Side-chain changes in a minibinder against a DUF3347 protein

The target is a DUF3347 domain-containing protein from Spirosomataceae.

Target sequence: MKTLKIAASIVFISLSNLAFSQHDHHASAHQKAETQREIKDLGKVDNAVREQIDKALQSYFEVKNALVATDGKLAKQKAKALSQLLKSIESSKLNAEQQQVYAKLSKELAFDAEHISETEDVAHQKDHFADLSKNMFQLVKVFKANASPVYYDYCPMAFNNKGGYWVSEQKEIANPYFGNKMLKCGSVKEAL

Starting binder sequence: SEEERELRRQADALLAREMKAARPAFDQRFEILAEENFQMMAEQYPDDDLEEMRRQVEDISRENVEYQFEEYREQFRKALEAQLEAQL

All structures and binding effects described here are inferred by computation, not observed in experiments.

The first design carries Met41→Gln, and its predicted effect on binding is inconsequential. In the binder's first helix, Met41 lies against the target's Met157, Met182, Lys184 and Cys185. Glutamine keeps only Met182 as a packing partner but hydrogen-bonds to the Lys184 backbone, a trade that appears to break even. The starting binder remains the baseline.

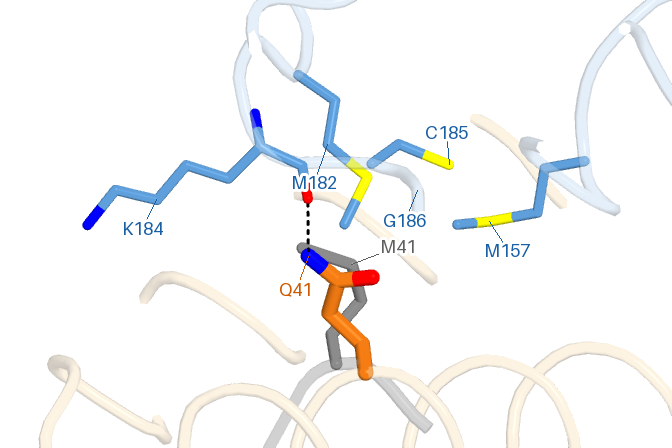
Met41→Gln beside the target's Met157, Met182, Lys184, Cys185 and Gly186, with the old side chain gray, the new one orange and target residues blue. These views use one predicted model apiece and draw its polar contacts as dashes; the text counts only contacts that most of the models share.

Consider Phe76→Leu, in the second helix. Predicted affinity is neither raised nor lowered. Phenylalanine rests on the target's Ile10, whereas the smaller leucine only grazes Ile10 and Ile13. The binder's Leu80 now meets Ile10, which may compensate. The change is not kept.

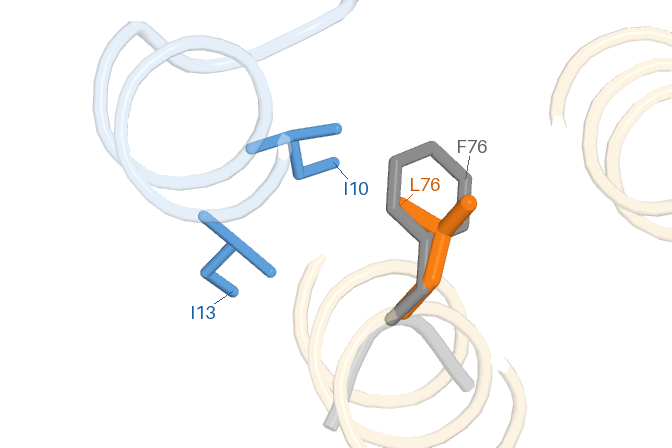
Phe76→Leu with the target's Ile10 and Ile13.

As a variant of the baseline, Gln87→Asn is predicted to be about as effective a binder. Near the end of the second helix, glutamine hydrogen-bonds to the backbone of the target's Thr3 and Lys5. The shorter asparagine sits against Lys2 instead, with a backbone hydrogen bond, suggesting that this target loop accepts more than one arrangement. Gln87 stays.

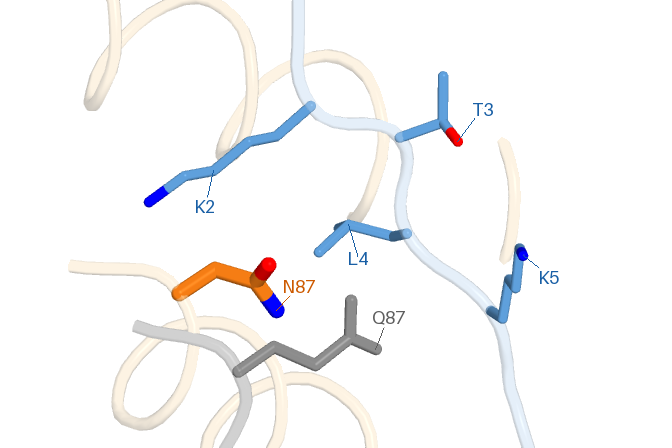
Gln87→Asn with the target's Lys2, Thr3, Leu4 and Lys5.

Asp49→Asn pushes predicted binding in neither direction. The change removes a negative charge from the loop between the binder's helices, where neither side chain makes lasting contact with the target. The baseline stands.

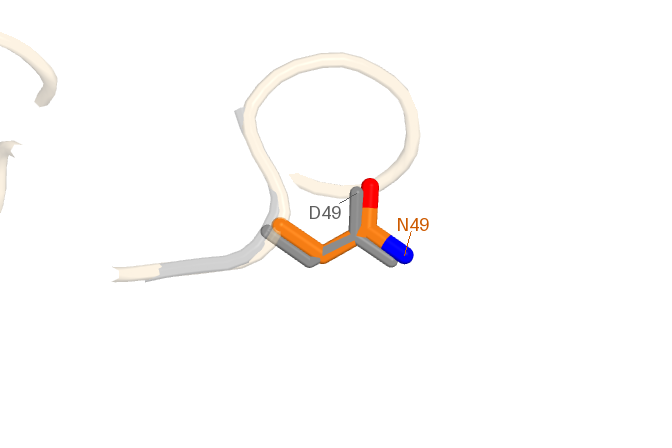
Asp49→Asn, with no target residue near enough to be drawn.

Following Ala25→Phe, the binder is expected to hold the target about as tightly as the baseline does. This first-helix alanine just brushes the target's Leu18, and the aromatic ring finds no stable partner. Hydrophobic bulk seems to offer little without a surface to cover, and the change is dropped.

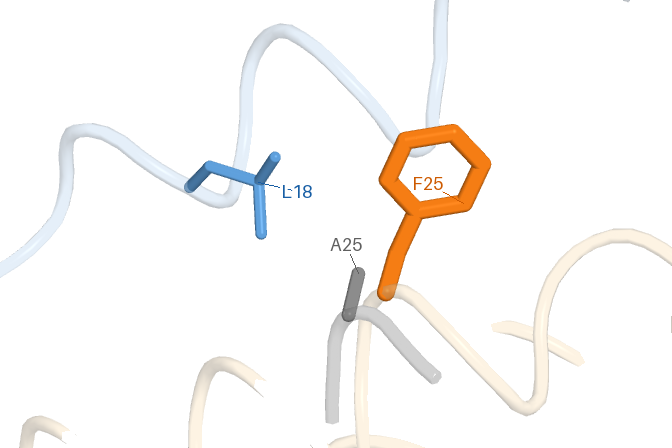
Ala25→Phe with the target's Leu18.

For the Glu3→Gln variant, computed affinity stays level. At the start of the first helix, glutamate forms a salt bridge with the target's Lys2, while neutral glutamine merely lies against it. The ion pair is probably worth little, as is common where water competes for both charges. Glu3 is retained.

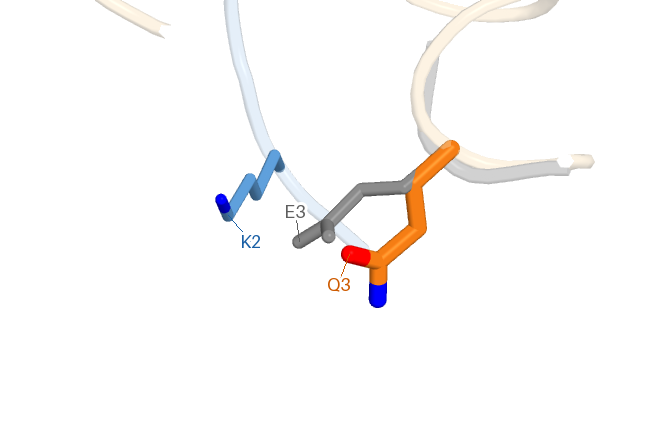
Glu3→Gln with the target's Lys2.

The next design carries Ala25→Met, and the predicted effect is negligible. Unlike phenylalanine, flexible methionine does settle against the target's Leu18, which alanine hardly reaches. Similar results for all three side chains suggest that position 25 is peripheral, and alanine stays.

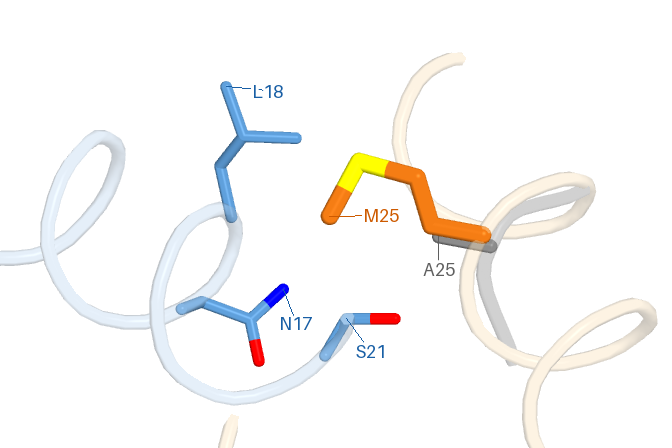
Ala25→Met with the target's Asn17, Leu18 and Ser21.

Consider Gln83→Thr, late in the second helix. Modelled affinity is essentially unchanged. Glutamine hydrogen-bonds to the backbone of the target's Lys5 and touches Ile10, while the shorter threonine only skims Leu4, Lys5, Ala7 and Ile10. The binder's Leu80 again picks up Ile10, perhaps offsetting the loss. The starting binder is still the baseline.

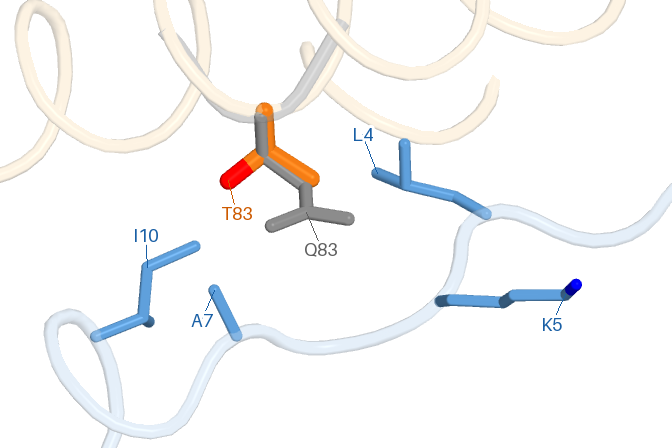
Gln83→Thr with the target's Leu4, Lys5, Ala7 and Ile10.

As a variant of the baseline, Ser61→Gly is predicted to be a far stronger binder. Both serine and glycine at this second-helix position make only glancing contact with the target's Met157, so direct contacts do not explain the gain. The differences lie elsewhere. The binder's Met40 now meets the target's Gly186, and its Gln68 hydrogen-bonds to the target's Asn161. The binder's Tyr45 moves its hydrogen bond from the target backbone at Lys184 to that at Ile173.

Glycine usually destabilizes a helix, but removing the side chain may let the binder seat better against these target loops. This design becomes the baseline.

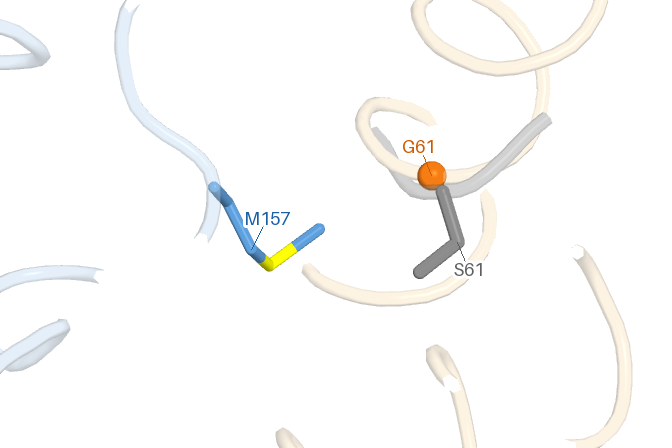
Ser61→Gly with the target's Met157.

Gln44→Met pushes predicted binding sharply downward. At the end of the first helix, glutamine hydrogen-bonds to the backbone of the target's Gly186 and lies against Ser187. The variant yields no reliable bound structure, so its contacts cannot be described. Methionine has similar reach but no amide, which suggests that the backbone bond is an important anchor. Gln44 stays.

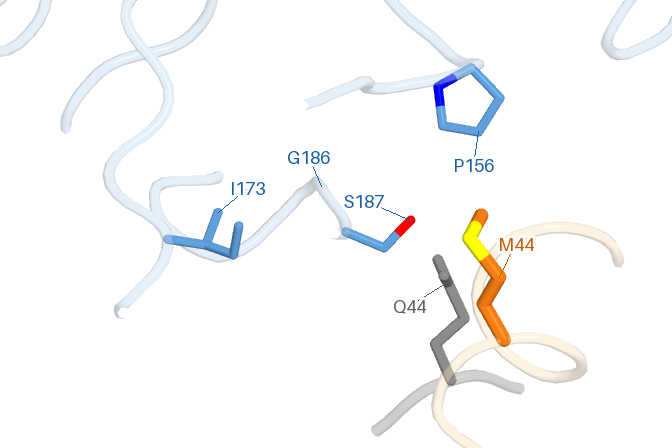
Gln44→Met with the target's Pro156, Ile173, Gly186 and Ser187.

Following Tyr72→Phe, the binder is expected to bind about as tightly as the baseline. Either ring, projecting from the second helix, rests against Ile13 and Asn17 on a target helix. The hydroxyl therefore seems dispensable, though removing it brings no advantage and the change is not adopted.

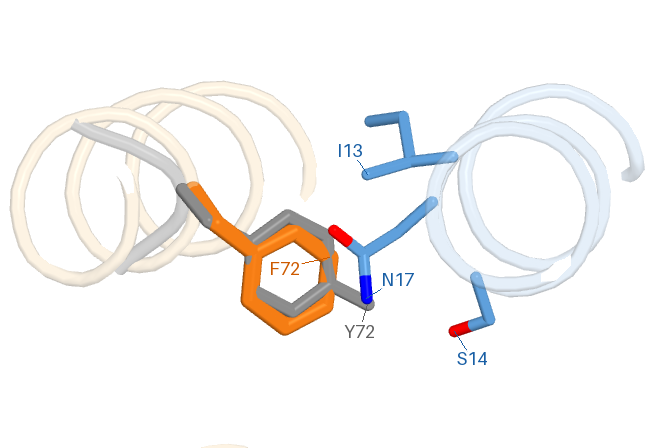
Tyr72→Phe with the target's Ile13, Ser14 and Asn17.

For the Glu18→Lys variant, predicted affinity holds steady. This first-helix glutamate hydrogen-bonds to the target's Ser14, and lysine bonds to the backbone of Val11 instead. Both partners are uncharged, which may be why a charge reversal is tolerated. The baseline is unchanged.

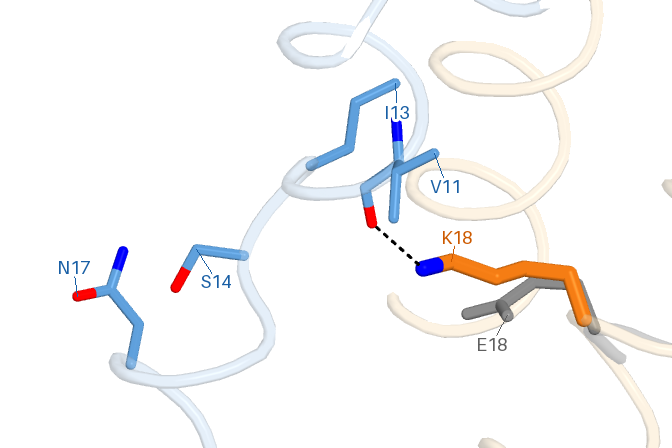
Glu18→Lys with the target's Val11, Ile13, Ser14 and Asn17.

Another design carries Gln10→Val, and the computed effect is inconsequential. From the first helix, glutamine hydrogen-bonds to the backbone of the target's Lys2 and Leu4, whereas valine has no persistent target contact. The binder's Phe26 gains contact with the target's Leu18, but the simpler inference is that bonds to the start of the target chain contribute little. Gln10 is kept.

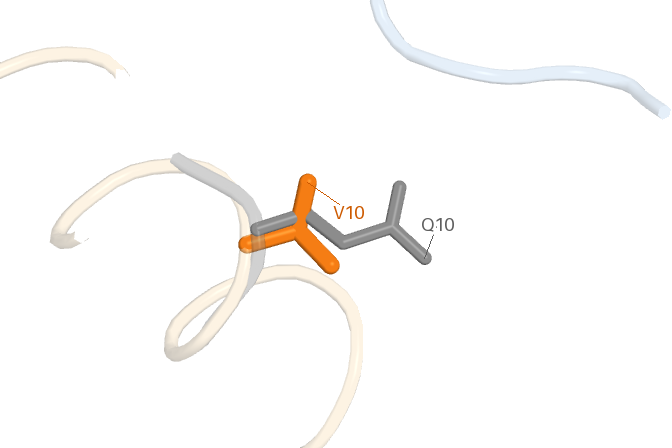
Gln10→Val, with the old binder laid onto the new pose and no target residue near enough to be drawn.

Consider Met41→Gln, this time on the Gly61 baseline. Predicted affinity is raised. Glutamine lies against the target's Met182, Lys184 and Cys185 just as methionine does. Elsewhere, the binder's Gln56 gains a hydrogen bond to the backbone of the target's Asn180, and its Gln44 loses contact with the target's Ser187.

In the starting binder this change gave up packing partners and made no net difference. Here it keeps them, so its value appears to depend on the seating that comes with Gly61, although the contacts only partly explain the gain. This design becomes the baseline.

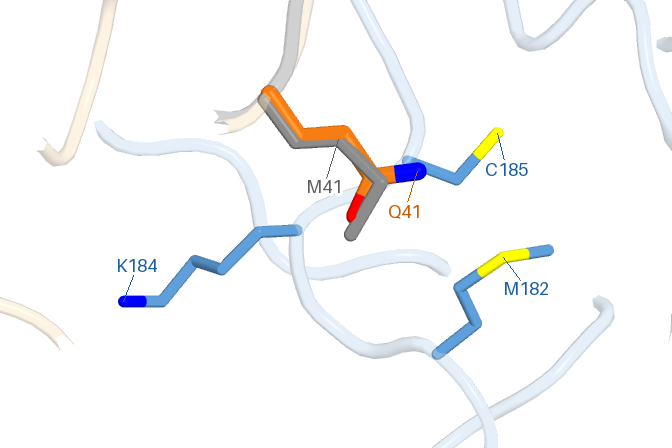
Met41→Gln with the target's Met182, Lys184 and Cys185.

As a variant of that baseline, Gln41→Glu is predicted to be a far weaker binder. Glutamate keeps contact with the target's Met182 and hydrogen-bonds to the Gly186 backbone, but leaves Lys184 and Cys185 and forms no salt bridge with the lysine. The binder's Met40, Tyr45 and Gln56 also lose their links to the target's Gly186, Ile173 and Asn180, respectively. Since methionine and glutamine are both accommodated, the likely cause is the cost of partly burying a negative charge. Gln41 stays.

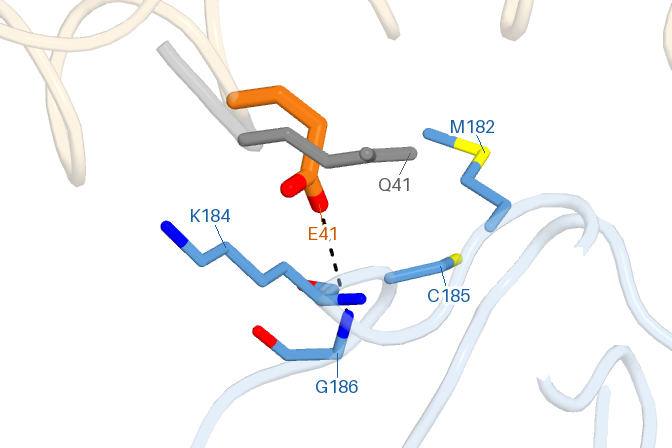
Gln41→Glu with the target's Met182, Lys184, Cys185 and Gly186.

Tyr67→Gln pushes predicted binding steeply downward. In the second helix, tyrosine lies against the target's Asn160, and glutamine keeps that contact while adding a hydrogen bond. However, the binder's Gln68 loses its hydrogen bond to the target's Asn161, and its Glu71 loses a salt bridge with the target's Lys162. The broad ring may hold this target loop in a way that a flexible amide cannot. Tyr67 is retained.

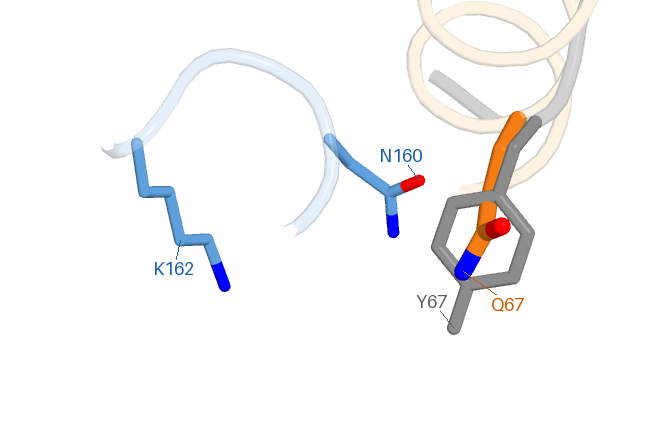
Tyr67→Gln with the target's Asn160 and Lys162.

The best design overall is Met41→Gln/Ser61→Gly, which has a confidently modelled interface and is predicted to bind far better than the starting binder.

Final binder sequence: SEEERELRRQADALLAREMKAARPAFDQRFEILAEENFQMQAEQYPDDDLEEMRRQVEDIGRENVEYQFEEYREQFRKALEAQLEAQL

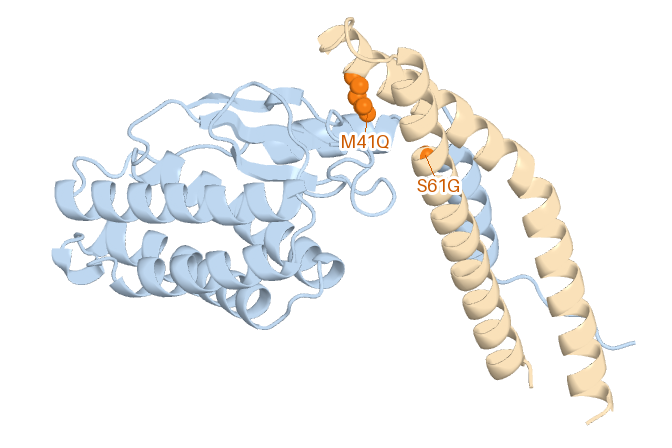
The whole final complex, with the target pale blue, the binder pale orange and the changed positions, Met41→Gln/Ser61→Gly, as orange spheres.

The predictions favor a binder closely fitted to the target's loops at Pro156–Lys162 and Asn180–Gly186. On the binder, that means glycine rather than serine at 61, a neutral side chain at 41 (glutamine, once Gly61 is present), glutamine at 44 to bond with the target's Gly186 backbone, and tyrosine at 67 against the target's Asn160. The binder's Val57, Ile60 and Asn64 also contact these loops, but their importance is untested.

Binder positions 3, 10, 18, 25, 72, 76, 83 and 87, which face the target's N-terminal loop and helix, tolerate the single changes tried without predicted gain, as does position 49. The predictions argue against a negative charge at 41, replacing the amide at 44 with a nonpolar group, and trading the ring at 67 for a flexible polar side chain, even one that adds a hydrogen bond.